# Mutating a nanobody against a DUF2442 domain-containing protein

The target was a bacterial DUF2442 domain-containing protein.

Target sequence: MYKIVKVEALDGYRLRVIFDDGVAGIVDLSERLFGPVFEPLKDPAYFRQVGIDEFGAVCWPNGADLAPDALHTRLRNQTTAAA

Starting nanobody, numbered sequentially along the chain: QVQLVETGGGLVQPGGSLRLSCTASGFTVGDAIMNWVRQAPGKGLEWLSGIGASSGTTYYADSVKGRFTISRDNAKNTLYLQMNSLQPDDTAVYFCAKRKPFNPSIRDPLKALDYWGQGTQVTVSS

Predicted complex (target, then binder):
């Protein structure tokens, strides 16, 4: 299980993330903000309340969270494709 | 209002398997971060496993990784812990627990829990 060690909210519903193995990148969430748990994240002030929970996952106060291994794979593929 | 009720404990031989169930009322299991915790005789609480609210991502303590599986059935409002390859050291009271809303100041998984079940006894003995 990969762990996120740093997360930063960016404009446009994006996150900068860094994993414990050094993999890092930007994740765009703008097309994922639907349903009862993610809809509140459309408020930019609420989106900025993102943090890292006790398991090393990206999380918001209402319990919205992102699967760390899925994010890691996505970022790894972005780096590989750019090569 | 919030209640958690564990079932499925019992006596099992070493190498055996059990599935624990935790039925919730007063809230929807799929909207909360849920956890399993145990307390062995004469010992403190040990966090075992958690499941994320929206993602359904599962987390395990190293002591049970590969042997225990957390899952949930949102239609039945029930949390499960499948325990395989049980050994005498797994003898404990097992609790399910609901997590408080996320607070970045709380880093200990045990301190993040606000509602607990009564516990169910698991005894591993020949």
């Amino acid at each position: 299980m990969y762990k996120i060690v740093k997360v930063e909210a960016l404009d446009g519903y994006r996150l900068r993330v860094i994993f414990d193995d050094g993999v890092a990148g930007i994740v765009d969430l703008s097309e994922r903000l639907f349903g009862p748990v993610f809809e509140p994240l459309k408020d930019p002030a609420y989106f900025r309340q993102v943090g890292i929970d006790e398991f090393g996952a990206v999380c918001w106060p209402n319990g919205a969270d992102l699967a760390p291994d899925a994010l890691h794979t996505r970022l790894r593929n972005q780096t590989t494709a750019a090569a | 209002q919030v209640q958690l009720v564990e079932t499925g404990g019992g006596l099992v031989q070493p190498g055996g398997s059990l599935r624990l169930s935790c039925t919730a009322s007063g809230f929807t299991v799929g909207d909360a971060i849920m956890n399993w915790v145990r307390q062995a005789p004469g010992k403190g609480l040990e966090w075992l496993s958690g499941i994320g609210a929206s993602s359904g991502t599962t987390y395990y303590a190293d002591s049970v990784k590969g042997r225990f599986t957390i899952s949930r059935d949102n239609a039945k409002n029930t949390l499960y812990l499948q325990m395989n390859s049980l050994q005498p050291d797994d003898t404990a009271v097992y609790f399910c627990a609901k997590r408080k809303p996320f607070n970045p100041s709380i880093r200990d998984p045990l301190k993040a829990l606000d509602y607990w079940g009564q516990g169910t006894q698991v005894t591993v003995s020949s």

Every structure and outcome here was computed, and none was measured in a lab.

Round 1. After the nanobody mutations serine 54 to alanine in CDR2 and phenylalanine 102 to tyrosine in CDR3, predicted affinity was about the same. Neither version could be placed reliably on the target, and the starting design stayed.

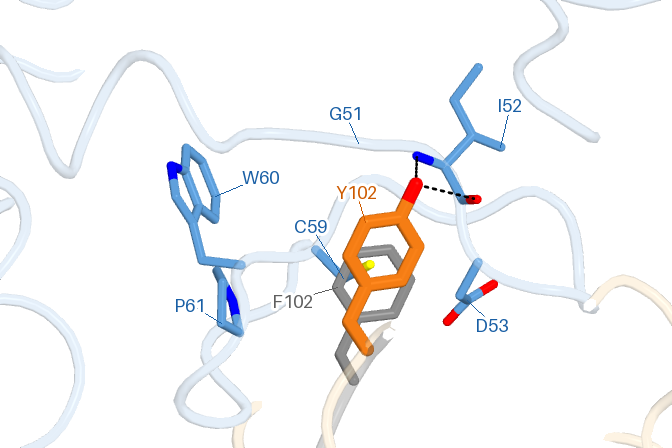
Phenylalanine 102 to tyrosine, with the old side chain gray, the new one orange, and target residues including Ile52, Trp60 and Pro61 blue. In every panel, a dashed line is a polar contact in that particular model; the discussion ignores those that don't recur across predictions.

Round 2. Given glycine 52 to alanine and serine 54 to methionine, both in CDR2, the model expected essentially unaltered binding. The added nonpolar bulk produced no clear binding mode, and neither mutation was kept.

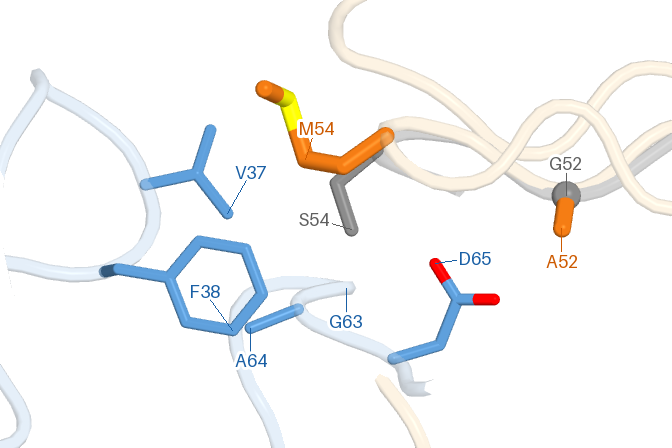
Serine 54 to methionine and glycine 52 to alanine, with target Val37, Phe38 and Asp65.

Round 3. According to the model, threonine 57 to serine in CDR2 and serine 105 to valine in CDR3 left binding largely unaffected. The nanobody's placement remained uncertain, so there were no contacts to interpret, and the pair was dropped.

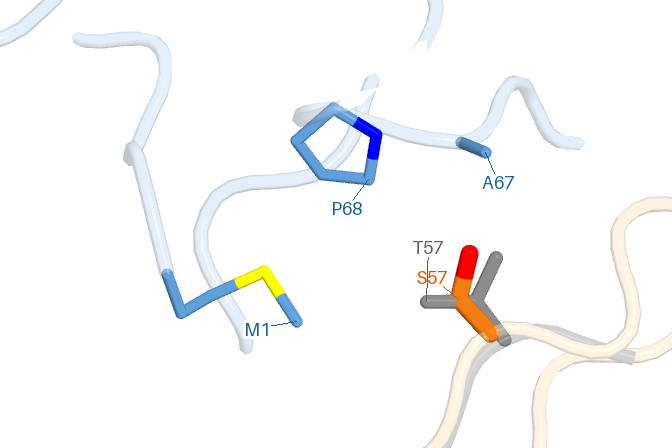
Threonine 57 to serine, with target Met1, Ala67 and Pro68.

Round 4. The predicted outcome for threonine 57 to aspartate in CDR2 and isoleucine 106 to threonine in CDR3 was a loss against the starting design. One added a charge and the other removed hydrophobic surface, but without a dependable structure the cause stayed open.

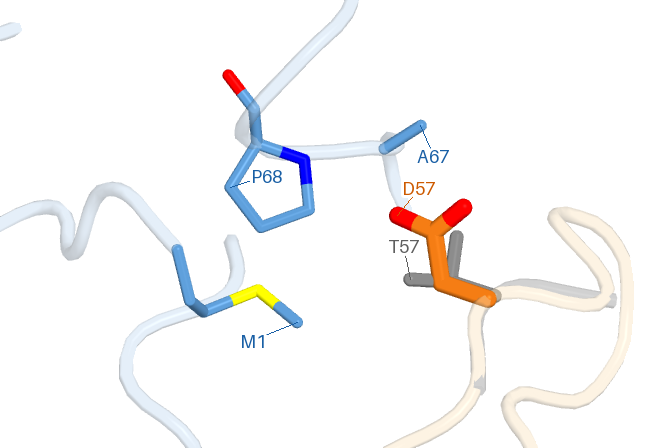
Threonine 57 to aspartate, with target Met1, Ala67 and Pro68.

Round 5. Tyrosine 59 to leucine in CDR2 and arginine 107 to tyrosine in CDR3 made a worse predicted binder. Again no reliable contacts were available to explain it, and the starting design remained.

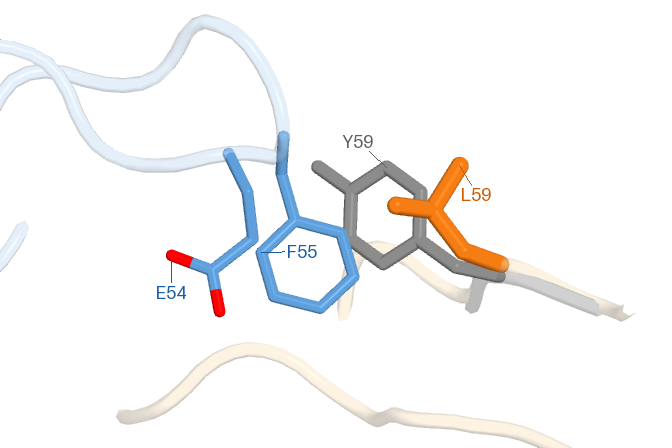
Tyrosine 59 to leucine, with target Glu54 and Phe55 and the old binder overlaid on the new pose.

Round 6. Following isoleucine 33 to asparagine in CDR1 and phenylalanine 102 to tryptophan in CDR3, predicted affinity turned out higher. The nanobody now had a defined placement. Its Trp102 lay against target Gly51, Ile52, Asp53, Cys59, Trp60 and Pro61, and made a main-chain hydrogen bond with that proline, while its Asn33 only grazed target Phe55. The broad indole ring plausibly suited this patch, formed mostly of strands, although the two mutations were not tested separately. Both entered the best design so far.

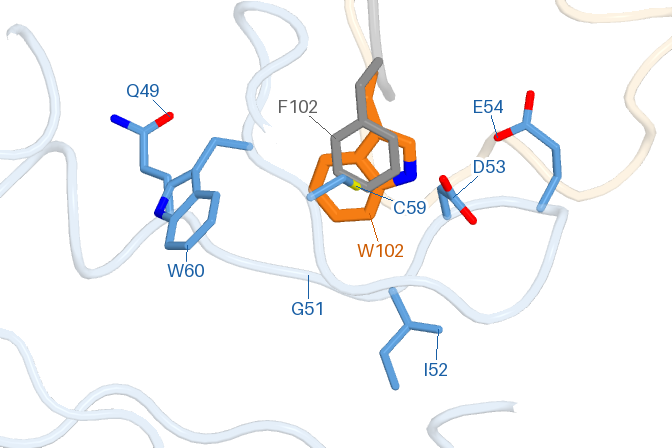
Phenylalanine 102 to tryptophan, with target Gly51, Ile52, Asp53, Cys59 and Trp60.

Round 7. Given alanine 53 to glycine in CDR2 and tryptophan 102 to phenylalanine, the model expected diminished binding. The nanobody's Ala53 had rested on target Gly63, whereas glycine only brushed target Asp65. Phe102 kept tryptophan's partners, but the nanobody's Ile106 and Pro109 came away from target Glu54. New hydrogen bonds from its Arg107 to the backbone of target Ile52 and Asp53 apparently did not make up for the lost packing.

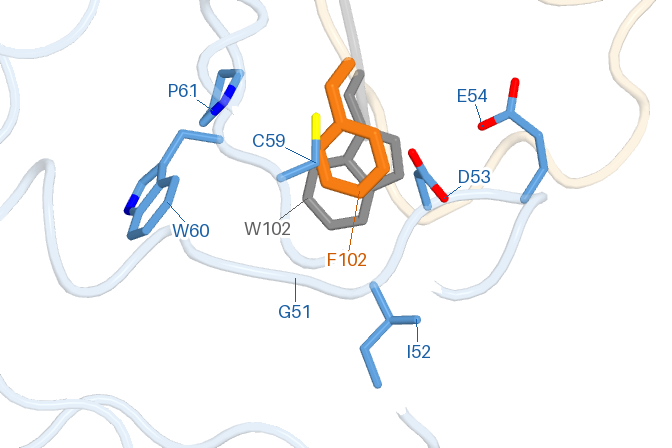
Tryptophan 102 to phenylalanine, with target Ile52, Asp53, Glu54, Trp60 and Pro61.

Round 8. According to the model, glycine 52 to alanine and serine 55 to valine in CDR2 sharply decreased binding. The nanobody's Gly52 had barely reached target Asp65, but its Ser55 had hydrogen-bonded to that aspartate and sat against it, Leu66 and Ala67. The mutant could no longer be placed reliably. Valine has no hydroxyl to offer a carboxylate, which may have contributed.

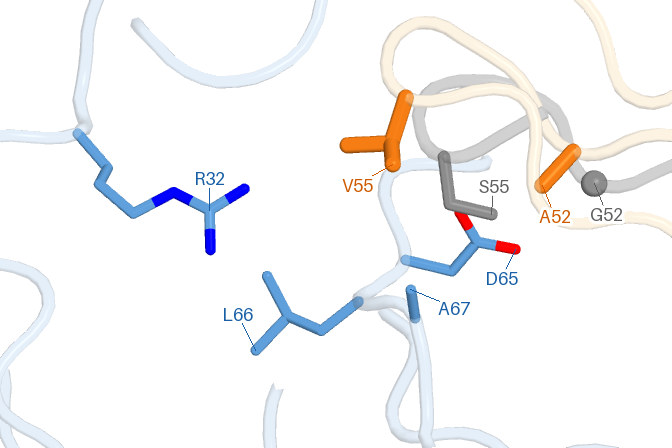
Serine 55 to valine and glycine 52 to alanine, with target Asp65, Leu66 and Ala67.

Round 9. The predicted outcome for glycine 52 to serine and serine 54 to glycine, compared with the best design so far, was a gain. The nanobody's Ser52 turned a marginal contact with target Asp65 into a hydrogen bond. Its position 54 gave up serine's side-chain bonds to Asp65 and its contact with target Phe38, but kept a backbone bond to Asp65 and gained one to the backbone of target Gly63. The nanobody's Ser55 also lost its packing against Asp65. Moving the hydroxyl may have let the loop fit better, and both mutations were kept.

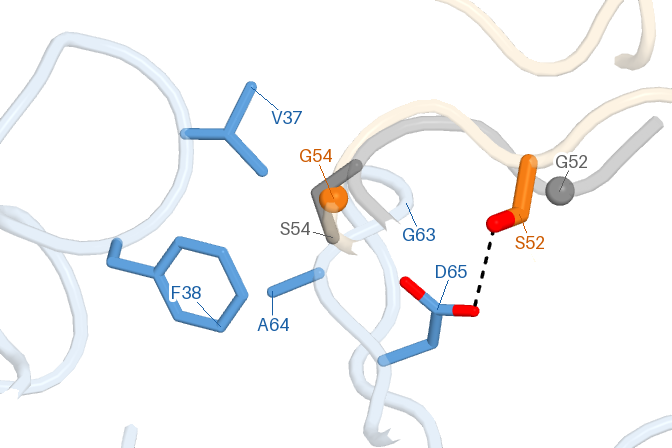
Serine 54 to glycine and glycine 52 to serine, with target Phe38, Gly63 and Asp65.

Round 10. Serine 52 to glycine, with aspartate 108 to threonine in CDR3, gave a worse predicted binder. Either residue at nanobody position 108 only skimmed target Glu54. Removing Ser52 cost its hydrogen bond to target Asp65, and the bond between nanobody Gly54 and target Gly63 went too, although Ser55 regained its packing on Asp65. This suggested that Ser52 helped hold the neighboring backbone in place.

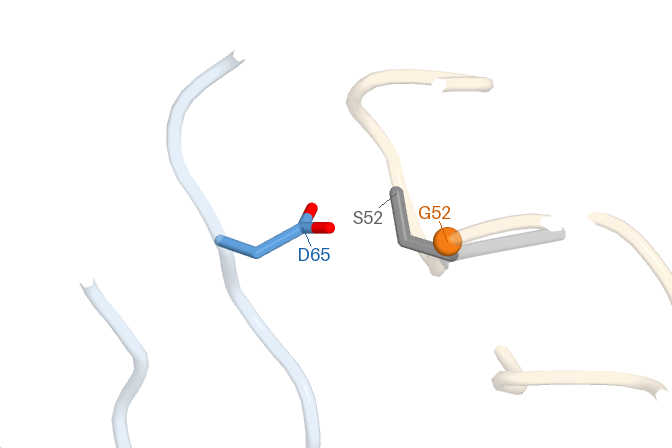
Serine 52 to glycine, with target Asp65.

Round 11. After aspartate 31 to threonine in CDR1 and asparagine 103 to aspartate in CDR3, computed affinity was higher. The nanobody's Asp31 had touched target Pro36 and Val37, while Thr31 touched only Val37. Its position 103 had no consistent target contact before or after. Threonine may have suited that nonpolar spot better than a charge did, but the contacts did not clearly explain the gain. Both mutations were carried forward.

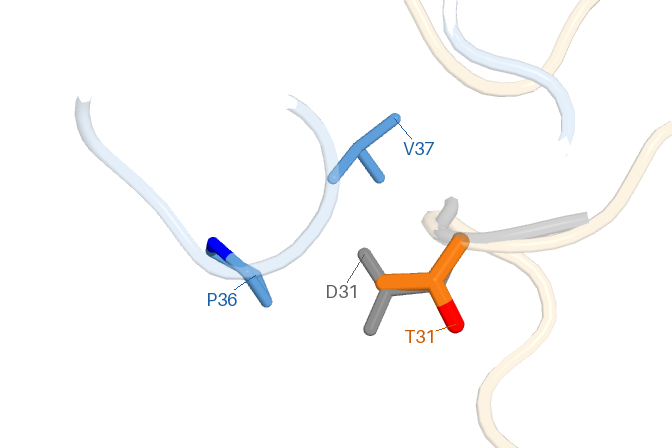
Aspartate 31 to threonine, with target Pro36 and Val37.

Round 12. Given tyrosine 59 to phenylalanine and aspartate 108 to histidine, the model expected greatly diminished binding. The nanobody's Phe59 still lay against target Met1 and Phe55, and its position 108 still hardly met target Glu54. Elsewhere, its Thr57 lost target Met1 and its Trp102 lost target Trp60. The missing hydroxyl or the missing charge may have shifted the wider interface.

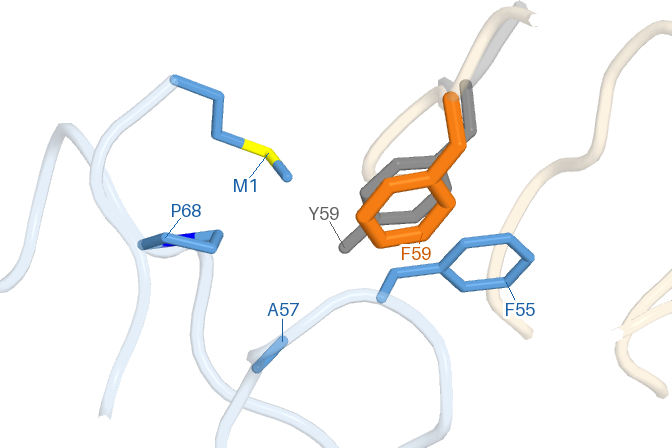
Tyrosine 59 to phenylalanine, with target Met1, Phe55, Ala57 and Pro68.

Round 13. According to the model, threonine 57 to isoleucine and tyrosine 59 to arginine strongly decreased binding. Both positions left target Met1. Ile57 settled against target Asp65, Leu66 and Ala67, while Arg59 kept target Phe55 and formed salt bridges with target Asp53 and Asp65. The nanobody's Ala53 also gained target Val37, but its Gly54 and Ser55 lost their backbone hydrogen bonds to the target. The new charge pairs were apparently a poor trade for that network.

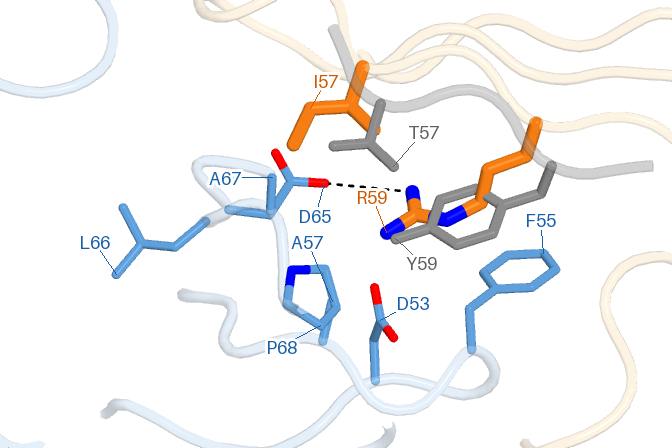
Tyrosine 59 to arginine and threonine 57 to isoleucine, with target Asp53, Phe55, Asp65 and Leu66.

Round 14. The predicted outcome for asparagine 33 to glycine and tyrosine 59 to serine was a large loss against the best design so far. The nanobody's Asn33 had only grazed target Gly63, whereas its Tyr59 had rested on target Met1 and Phe55. The mutant had no clear binding mode, perhaps because serine was too small to replace the ring.

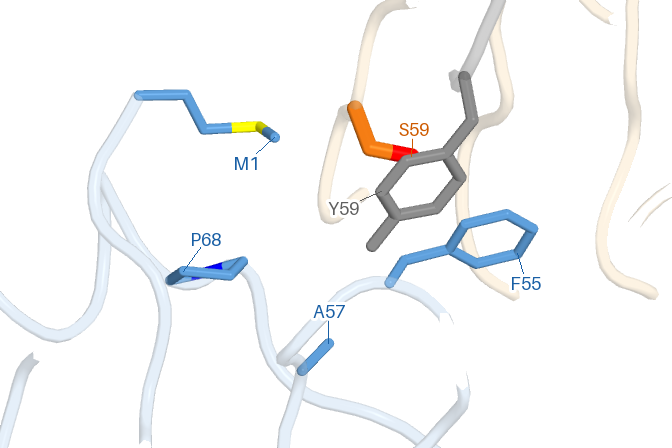
Tyrosine 59 to serine, with target Met1, Phe55, Ala57 and Pro68.

Round 15. Serine 52 to tyrosine and isoleucine 106 to phenylalanine made a far worse predicted binder. The nanobody's Ser52 had hydrogen-bonded to target Asp65 and its Ile106 had leaned on target Glu54. With large rings at both positions, the model found no dependable placement, possibly because of crowding.

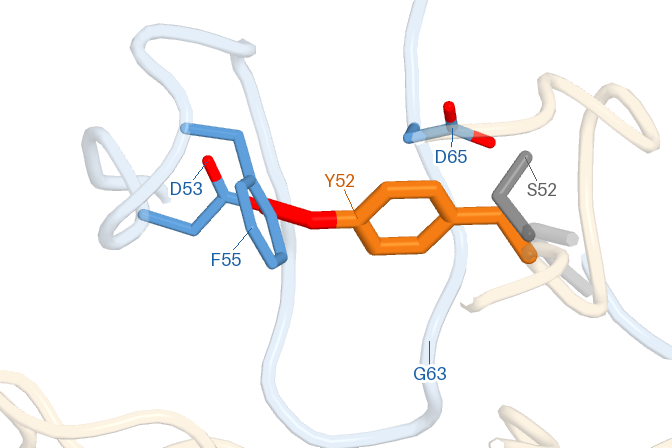
Serine 52 to tyrosine, with target Asp53, Phe55, Gly63 and Asp65.

Round 16. Following asparagine 33 to isoleucine and tryptophan 102 to phenylalanine, predicted affinity turned out much lower. Ile33 made fuller contact with target Gly63, and the nanobody's Arg107 gained a bond to the backbone of target Asp53. However, Phe102 no longer reached target Trp60, nanobody Gly54 lost its bond to target Gly63, and nanobody Ile106 left target Glu54. As in round 7, the smaller ring came with looser CDR3 packing, suggesting that tryptophan helped seat the loop.

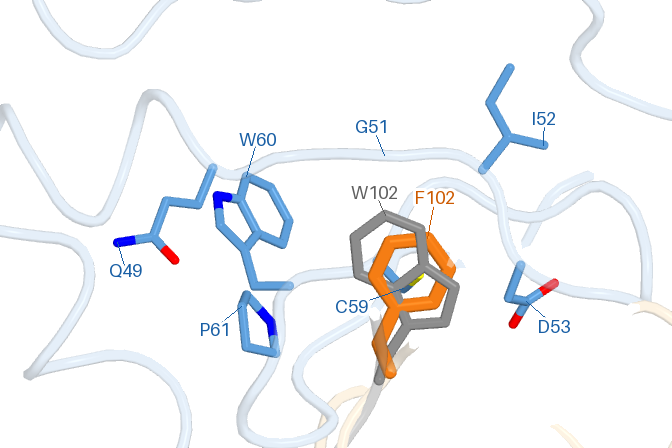
Tryptophan 102 to phenylalanine, with target Ile52, Cys59, Trp60 and Pro61.

Round 17. Given tyrosine 59 to tryptophan and aspartate 108 to glutamate, the model expected much weaker binding. The nanobody's Trp59 retained target Met1 and Phe55, and its Glu108, like the aspartate, scarcely met target Glu54. Both side chains were larger, but the contacts did not explain the drop.

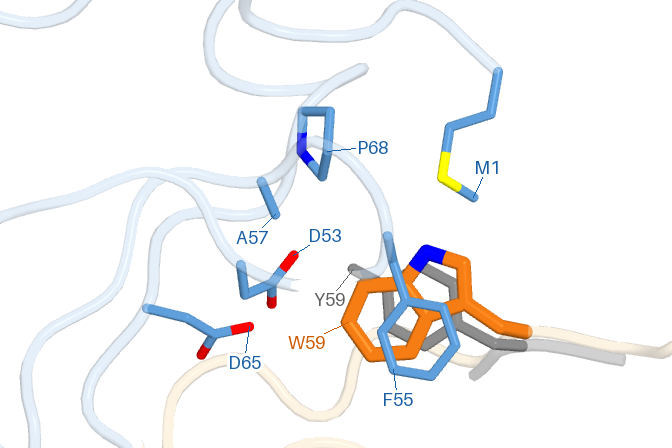
Tyrosine 59 to tryptophan, with target Met1, Asp53, Phe55 and Asp65.

The best design overall came from round 11 and carried the mutations of rounds 6, 9 and 11: Thr31, Asn33, Ser52, Gly54, Trp102 and Asp103. It had a confidently modelled interface and was predicted to bind far better than the start.

Final nanobody: QVQLVETGGGLVQPGGSLRLSCTASGFTVGTANMNWVRQAPGKGLEWLSGISAGSGTTYYADSVKGRFTISRDNAKNTLYLQMNSLQPDDTAVYFCAKRKPWDPSIRDPLKALDYWGQGTQVTVSS

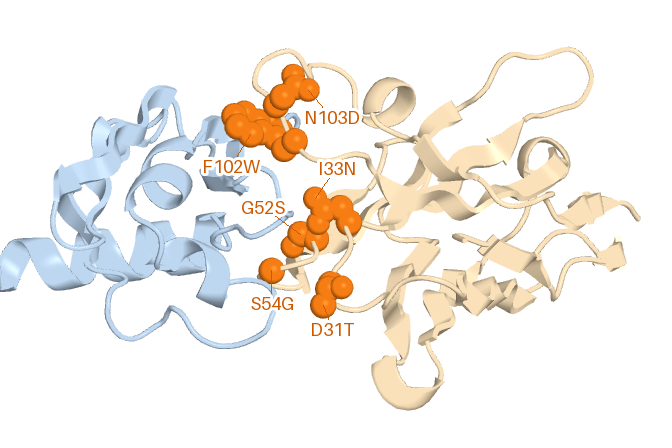
The final complex, with the target pale blue, the nanobody pale orange and side chains that differ from the start as orange spheres.

The predictions favored a large aromatic residue, tryptophan, at nanobody position 102, spread across target Gly51 to Asp53 and Cys59 to Pro61. In the same loop, Arg99 formed a salt bridge with target Glu54, while Ile106 and Pro109 packed against it. Target Phe55 was met by the rings of nanobody Pro109, Tyr59 and framework Trp47. The nanobody's Tyr59 and Thr57 covered target Met1, and its uncharged Thr31 sat on target Val37.

Around target Gly63 and Asp65, the predictions favored small CDR2 residues: serines at 52 and 55 to hydrogen-bond with the aspartate, alanine at 53 for close packing, and glycine at 54 bonding through its backbone.

They disfavored designs that replaced either serine, shrank Trp102 to phenylalanine, or gained salt bridges at the expense of CDR2's backbone bonds. Every design that replaced Tyr59 also fared worse, even with another aromatic. Because all mutations came in pairs, these preferences for individual positions remain inferences.